This site on ribonuclease H poses a problem of mixed chemistry. Its strands set aromatic and aliphatic side chains among lysines, arginines and aspartates, while neighbouring helices and loops add exposed backbone. An antibody has to cover the greasy parts without leaving polar groups stranded.

Target sequence: MKKIYDIFVDGSSLGNPGAAGGGFIIKNTQGEVLIEKSIPFGIKTNNEAEYMALIEALQYAQNNGIRRIRIFTDSELMYRQLGGKYKVKAPNLKLLYNYTLTLLKRFEKWDIIHIHRNLNKDADRLAKQAAMEVKK

Starting antibody Fv: VH: EVQLVQSGAEVKKPGESLKISCKGSGYSFTGPFIGWVRQMPGKGLEWMGIIFLQYSIIRYSPSFQGQVTISADKSISTAYLQWSSLKASDTAMYYCARSDEEFPELEFWGQGTLVTVSS VL: DIQMTQSPSSLSASVGDRVTITCRASQSVIHKLNWYQQKPGKAPKLLIYADDKLQSGVPSRFSGSGSGTDFTLTISSLQPEDFATYYCQQRIIIPWTFGQGTKVEVK

Predicted starting complex, target first:
Amino acid sequence: MKKIYDIFVDGSSLGNPGAAGGGFIIKNTQGEVLIEKSIPFGIKTNNEAEYMALIEALQYAQNNGIRRIRIFTDSELMYRQLGGKYKVKAPNLKLLYNYTLTLLKRFEKWDIIHIHRNLNKDADRLAKQAAMEVKK
Amino acid sequence: EVQLVQSGAEVKKPGESLKISCKGSGYSFTGPFIGWVRQMPGKGLEWMGIIFLQYSIIRYSPSFQGQVTISADKSISTAYLQWSSLKASDTAMYYCARSDEEFPELEFWGQGTLVTVSS
Amino acid sequence: DIQMTQSPSSLSASVGDRVTITCRASQSVIHKLNWYQQKPGKAPKLLIYADDKLQSGVPSRFSGSGSGTDFTLTISSLQPEDFATYYCQQRIIIPWTFGQGTKVEVK
């Protein structure tokens, strides 16, 4: 598809590490919601949950023929790591980081934008819902 | 065809307020992002910030955070750059630029608005 | 912030010359290095995006190369309309910083 799609993504962990989940929402640029997903991740750190949520969104987008994306995240660490500013040292996080870069290369166009947490409430809700399901 | 038409040149004094505009035509105004770029006389390009119109999400360069206000009025396909109190150092050319709905790069540029601030 | 440093700041060249302009980032830029051309009194024009991809309508004599921190814009055979100032820009980390520019002047 030639159209750009917006992906709002968030990961949540109830502890670091703790019960974790991710949420993502894909919208067209008119703001219409195409899909919302809430995905439990088991026991993970906050940063792992953030990357895993993005990976789920990218896989969904690719599997549905989406080729051009803008990613909105409230994770400053992930934003700066994917931008090349911060090194990824933790082994588990480095695996997720490298896989994320591999997925991003498959898109014709991609952008990542860091936003304030209060602008990402819907994705945060989905992530927290998934994390709470893990806790049970 | 996407067209960006900016408001005309301004001559102002320090301390005055100013709001300049960037009007889009030809396509839906809500899909792309709109960026603002400053070019001081004889100097290079400086990225000031962006607005993602559908969500009213605004991001500023740290150098411009709190110095200018970026806004938009979707009903008239217009983005704005605003100062509450101009300084002589605000003398510059100001460009708006936008992405296409299908191409997320700054492909389309306005003609620029020259702002001169002097006593 | 990622600083973008261009070399040279200016150069003199003749029609037909091969022109090379470099851009160095203070830290790695992943897939979001752009090149722009600006003529006096005109808005900038996008030439190259995503490090090495040619924008529609841009002549094939323009090419981009490089990765990581070091990037190059090449004009294989300079034409009269190519005398202008050229800017690199990274678009991965806000602020989306520009290089200081490289002016290409007639010799």

Numbering runs sequentially along each chain, rather than following an antibody scheme. Antibody residues are marked VH or VL, and unmarked residues belong to the target. All structures and outcomes here are computed: a model's assessment of the predicted interface, not an experiment, decides each verdict. Every round starts from the best design so far and is compared with it.

## Round 1: VH G31E

Q: VH Gly31, in CDR-H1, hydrogen-bonds to Arg70 through its backbone. What happens when G31E gives it an acidic side chain?

A: Predicted binding is much weaker, and the substitution is dropped. The model cannot place the variant reliably, so its contacts are unknown. Glutamate might seem a natural partner for arginine, but this position may lack room for a side chain or need a backbone shape that glycine allows.

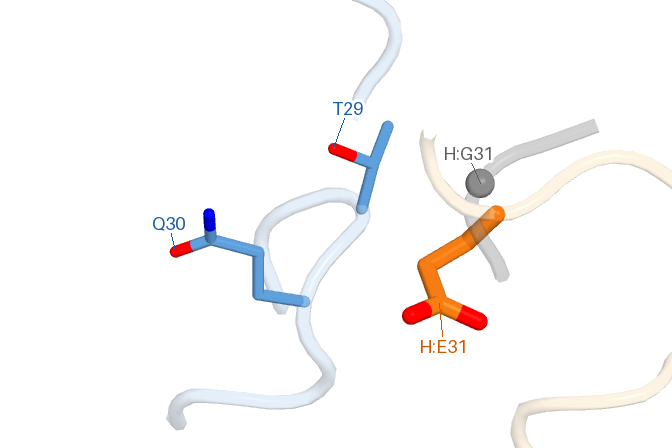
VH G31E near Thr29 and Gln30, with the old side chain gray, the new one orange and target residues blue, as in all the close-ups. Dashes in these pictures mark polar contacts in a single prediction; the text follows the consensus of the predictions, so the two can differ.

## Round 2: VL I92R

Q: VL Ile92, in CDR-L3, rests against Gly83 and Trp110. How does I92R fare here?

A: It is predicted to be deleterious, so isoleucine stays. No dependable structure emerges. A long, charged side chain is probably a poor replacement for compact hydrocarbon against a glycine and an indole ring.

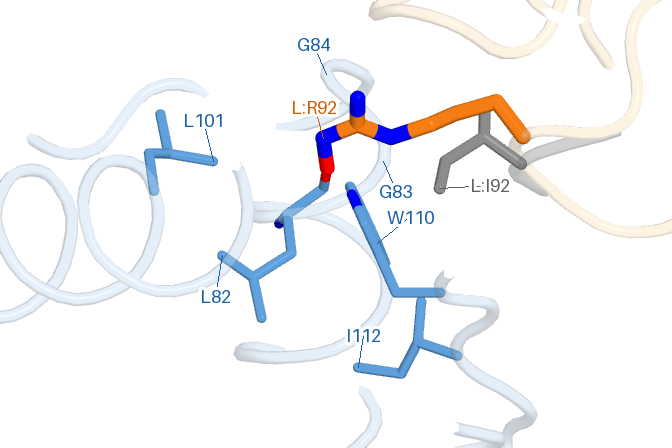
VL I92R with surrounding target residues, including Gly83, Gly84 and Trp110.

## Round 3: VH E102I

Q: VH Glu102, in CDR-H3, lies against Lys2, and its backbone hydrogen-bonds to Arg68. What does the nonpolar substitution E102I do?

A: Computed binding goes down, and the design is set aside. The variant's placement is too uncertain to read contacts from. One plausible cause is the loss of a negative charge beside basic target residues.

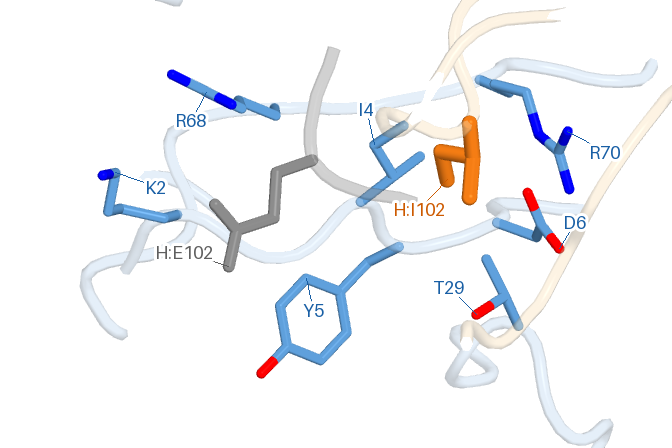
VH E102I, laid onto the earlier design's pose, near Lys2, Ile4, Arg68 and Arg70.

## Round 4: VL I93L

Q: VL Ile93, in CDR-L3, packs against Tyr79 and Gly83 on a target helix. What follows from swapping it for its isomer, I93L?

A: The substitution is expected to enhance affinity, and this becomes the best design so far. Leucine touches the same residues, so the contacts do not explain the gain. Moving the branch point farther from the backbone may let it sit more comfortably on the helix.

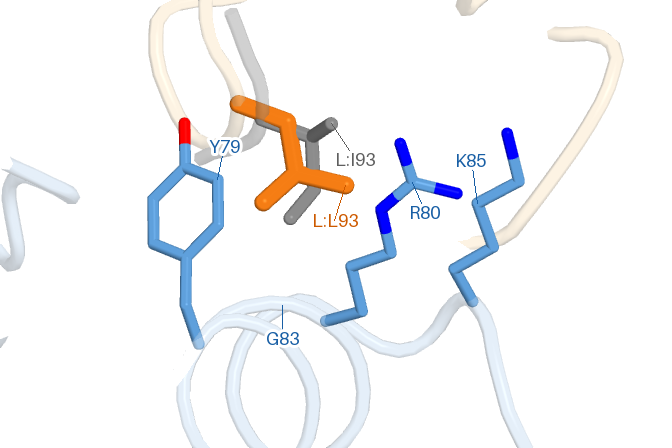
VL I93L beside Tyr79, Arg80, Gly83 and Lys85.

## Round 5: VH F103S

Q: VH Phe103, in CDR-H3, leans on Lys109. What is the effect of F103S, which trades the ring for a small hydroxyl side chain?

A: Predicted binding is stronger, and F103S is carried forward alongside VL I93L. Serine hydrogen-bonds to Lys109, and the adjacent VH Pro104 gains contact with Asp111. A polar partner seems to suit this lysine better than a ring does, and the smaller residue may help the loop settle.

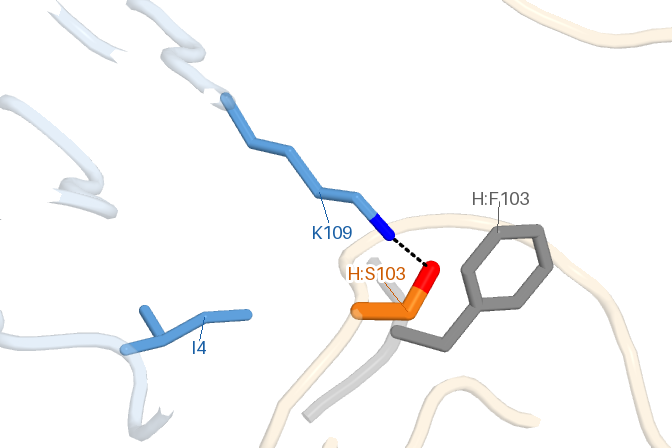
VH F103S with Ile4 and Lys109.

## Round 6: VH Y55A

Q: VH Tyr55, in CDR-H2, hydrogen-bonds to Asp6 and packs against Asp6, Phe8, Lys27 and Phe72. How does the design respond to Y55A?

A: Computed binding falls steeply, and tyrosine is retained. Alanine only grazes Phe8. Tyrosine appears to match the mixed chemistry of these strands, offering a ring to the phenylalanines and a hydroxyl to the aspartate, and a methyl group can do neither job.

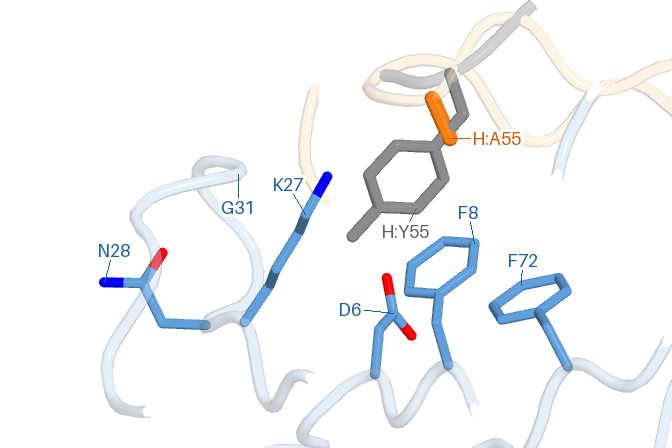
VH Y55A among target residues including Asp6, Phe8, Lys27 and Phe72.

## Round 7: VH S103G

Q: VH Ser103 hydrogen-bonds to Lys109. What happens when S103G removes its side chain?

A: The variant is far inferior by the score, so serine remains. Glycine makes only a glancing contact with Ile4. VH Pro104 also loses its packing on Ile4 and Lys109, and a salt bridge between VH Glu101 and Lys3 disappears. Smallness alone is therefore unlikely to explain serine's advantage over phenylalanine. Glycine gives up the hydroxyl and probably loosens CDR-H3 as well.

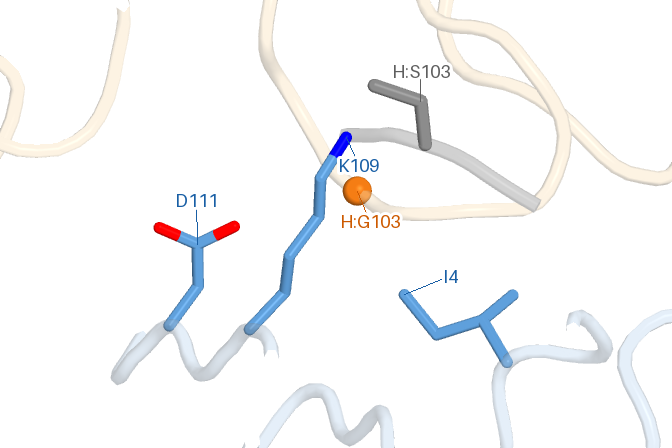
VH S103G near Ile4, Lys109 and Asp111.

## Round 8: VH Y55I and VL I94Y

Q: VH Tyr55 spans Asp6, Phe8, Lys27 and Phe72, while VL Ile94, in CDR-L3, makes a backbone hydrogen bond to Tyr79. What do VH Y55I and VL I94Y do together?

A: The pair is expected to reduce affinity greatly, and neither is kept. The model finds no trustworthy arrangement of the complex. Losing the tyrosine's ring and hydroxyl could be enough, as round 6 suggests, but the share due to VL I94Y cannot be separated.

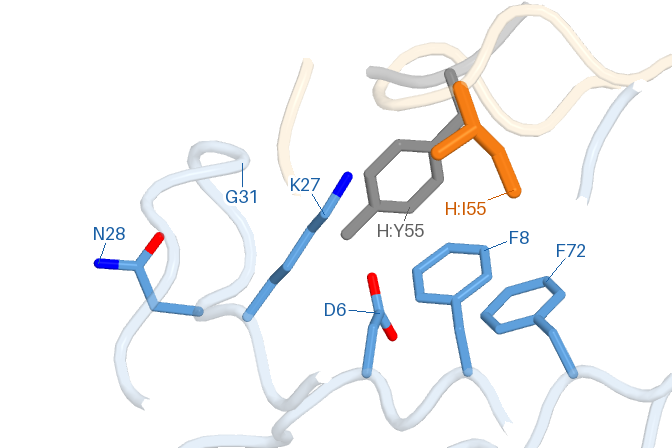
VH Y55I with nearby target residues, including Asp6, Phe8, Lys27 and Phe72.

## Round 9: VH E102M

Q: VH Glu102 contacts Lys2 and, through its backbone, Arg68. How does the flexible, uncharged side chain of E102M perform?

A: Predicted binding is weaker, and glutamate stays. Methionine keeps the backbone bond to Arg68 but packs on Lys3 instead of Lys2, and VH Glu101 loses its salt bridge to Lys3. With both isoleucine and methionine scoring below glutamate, the likely lesson is that this basic corner prefers an acid to a hydrophobic residue.

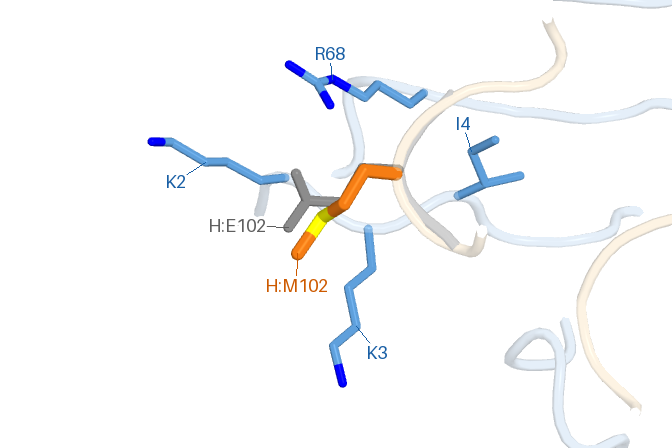
VH E102M beside Lys2, Lys3, Ile4 and Arg68.

## Round 10: VL Y49G

Q: VL Tyr49, a framework residue, packs against Lys109. What comes of Y49G?

A: It is predicted to be neutral, and the best design so far is unchanged. Glycine has no consistent contact with the target. The ring's packing on the lysine apparently contributes little, which echoes the dispensable ring at VH position 103.

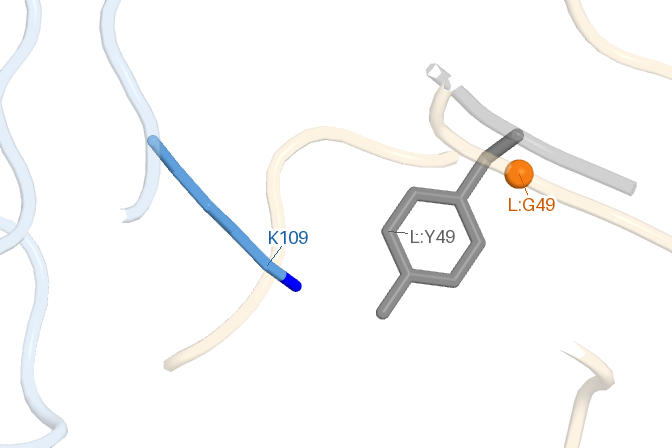
VL Y49G and Lys109.

## Round 11: VH I57K

Q: VH Ile57, in CDR-H2, sits against Phe8, Phe72, Ile115 and Leu119. What does lysine do there, in I57K?

A: The substitution is predicted to be strongly deleterious and is discarded. The variant has no reliably modelled position on the target. Isoleucine's partners are all hydrophobic, so lysine would probably have to shed water from its charged tip with no compensating partner.

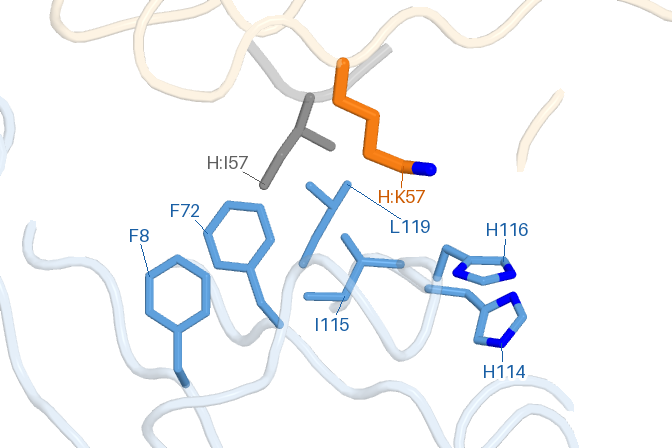
VH I57K with target residues including Phe8, Phe72, Ile115 and Leu119.

## Round 12: VL I92V and L93Y

Q: VL Ile92 touches Gly83 and Trp110, and VL Leu93 at this stage touches Tyr79, Gly83 and Lys85. What results when I92V shortens one and L93Y enlarges the other?

A: Computed binding goes down sharply, so both are left behind. Valine keeps Gly83 but no longer reaches Trp110. Tyrosine retains leucine's partners, adds Arg80, and hydrogen-bonds to the backbone of Arg80, Gly84 and Lys85. VL Ile30 also picks up packing on Gly84.

A richer set of contacts thus need not mean a better prediction. The lost Trp110 contact or the strain of fitting a ring could be responsible, but neither substitution is tested alone.

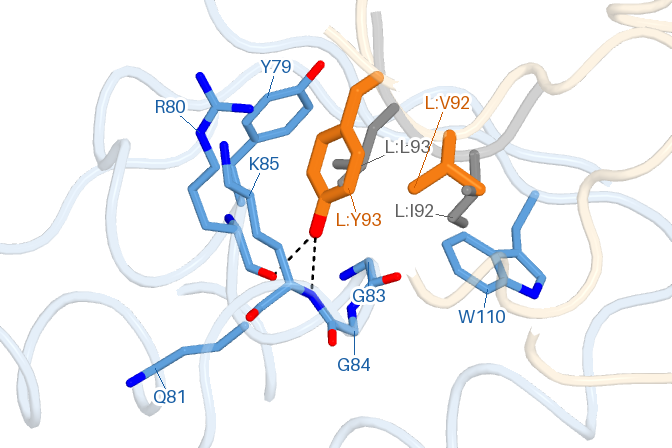
VL L93Y and I92V with target residues including Tyr79, Arg80, Gly83, Lys85 and Trp110.

## Round 13: VH E101D

Q: VH Glu101, in CDR-H3, packs against Lys3, forms a salt bridge with it, and makes a backbone-to-backbone hydrogen bond with Ile4. What is the effect of the shorter acid in E101D?

A: Predicted binding is about the same, and the design keeps glutamate. Aspartate preserves all these interactions and also touches Thr29. The flexible lysine can presumably reach either acid, and the backbone bond need not depend on side-chain length.

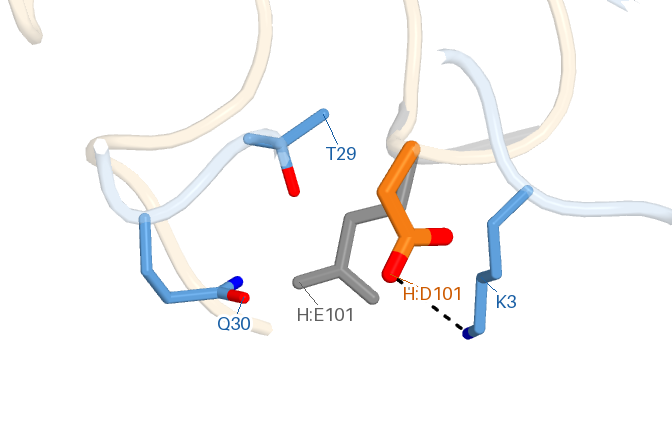
VH E101D near Lys3, Thr29 and Gln30.

## Round 14: VH F52D

Q: VH Phe52, in CDR-H2, lies across Arg70, Phe72 and Ile113. How does replacing the ring with an acid, F52D, turn out?

A: It is inferior by the score, so phenylalanine stays. Aspartate forms a salt bridge with Arg70, VH Phe33 gains packing on Arg70 and Ile113, and VL His31 meets Lys105. However, VH Gly31 loses its bond to Arg70, and VH Ile57 loses Leu119. The new ion pair seems not to repay the missing aromatic cover and the disturbance around it.

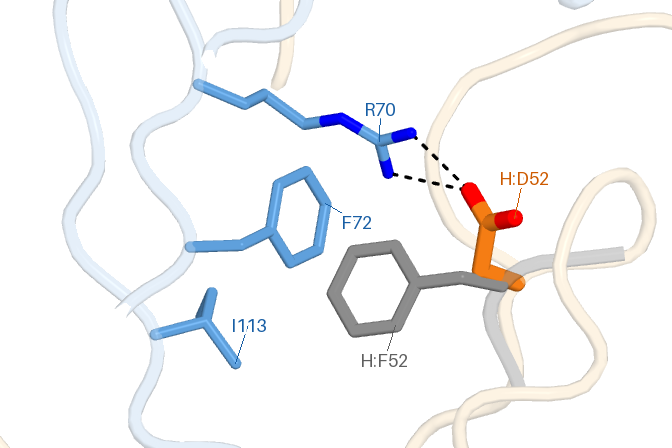
VH F52D with Arg70, Phe72 and Ile113.

## Round 15: VH Q54V and VL I30L

Q: VH Gln54, in CDR-H2, rests on Gln30 and Gly31 in a target loop. VL Ile30, in CDR-L1, now only brushes Leu82, Gly83 and Gly84. What do VH Q54V and VL I30L do in combination?

A: Together they are predicted to be beneficial, and both are adopted. Valine packs on Gln30 alone, and leucine sits against Gly83. VL Gln27 gains a hydrogen bond to the Gly83 backbone, while VH Pro104 loses contact with Lys109. A closer fit around Gly83 is a possible reason, though neither substitution can be credited individually.

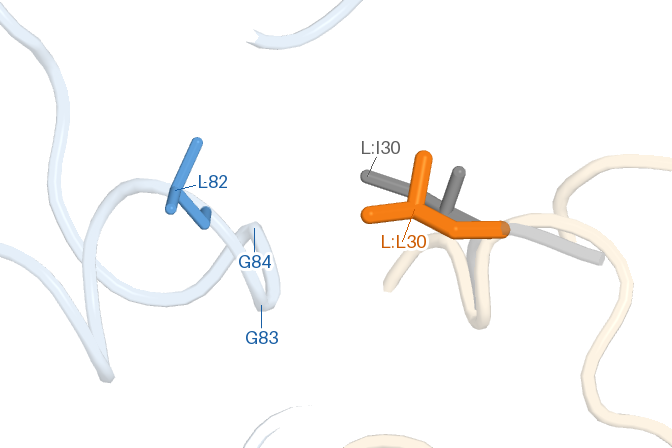
VL I30L beside Leu82, Gly83 and Gly84.

## The resulting design

The best design overall comes from round 15 and carries VH Q54V, VH F103S, VL I30L and VL I93L. It is far superior to the starting antibody by the score, and its interface is modelled with confidence.

Final sequence: VH: EVQLVQSGAEVKKPGESLKISCKGSGYSFTGPFIGWVRQMPGKGLEWMGIIFLVYSIIRYSPSFQGQVTISADKSISTAYLQWSSLKASDTAMYYCARSDEESPELEFWGQGTLVTVSS VL: DIQMTQSPSSLSASVGDRVTITCRASQSVLHKLNWYQQKPGKAPKLLIYADDKLQSGVPSRFSGSGSGTDFTLTISSLQPEDFATYYCQQRILIPWTFGQGTKVEVK

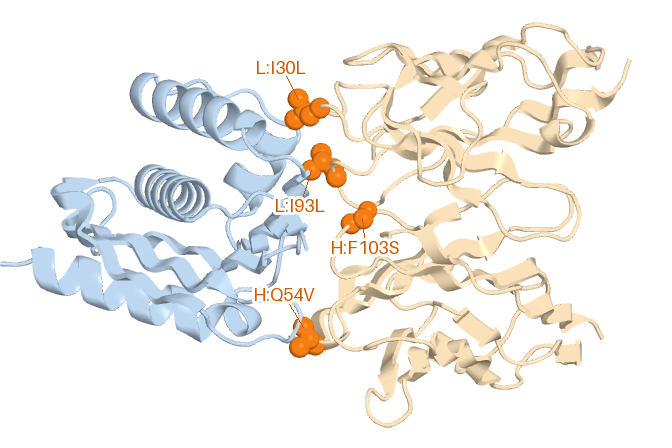
The whole final complex, with the target pale blue, the antibody pale orange and the side chains that differ from the start as orange spheres.

## What this target wants

On the patch around Phe8 and Phe72, the predictions favor aromatic and hydrophobic cover from CDR-H2: VH Phe52, VH Ile57, and VH Tyr55, which also bonds to Asp6. Near Lys2, Lys3 and Arg68 they favor acids, with glutamate at VH 102 and either glutamate or aspartate at VH 101. Lys109 appears best served by the small polar VH Ser103, while the ring of VL Tyr49 seems optional.

Around Tyr79, Gly83 and Trp110, the favored side chains are medium-sized and aliphatic: VL Ile92, VL Leu93 and, on paired evidence only, VL Leu30. VL Lys32 and VL Arg91 form modelled salt bridges with Asp111, but neither is varied, so their importance is untested.

The predictions argue against placing a charge at VH 52, VH 57 or VL 92, trimming VH Tyr55, putting hydrophobic residues at VH 102, or using glycine at VH 103. At VH 31 they favor keeping glycine over introducing glutamate. An added salt bridge or hydrogen bond is no assurance of a better predicted interface when existing packing is lost along with it.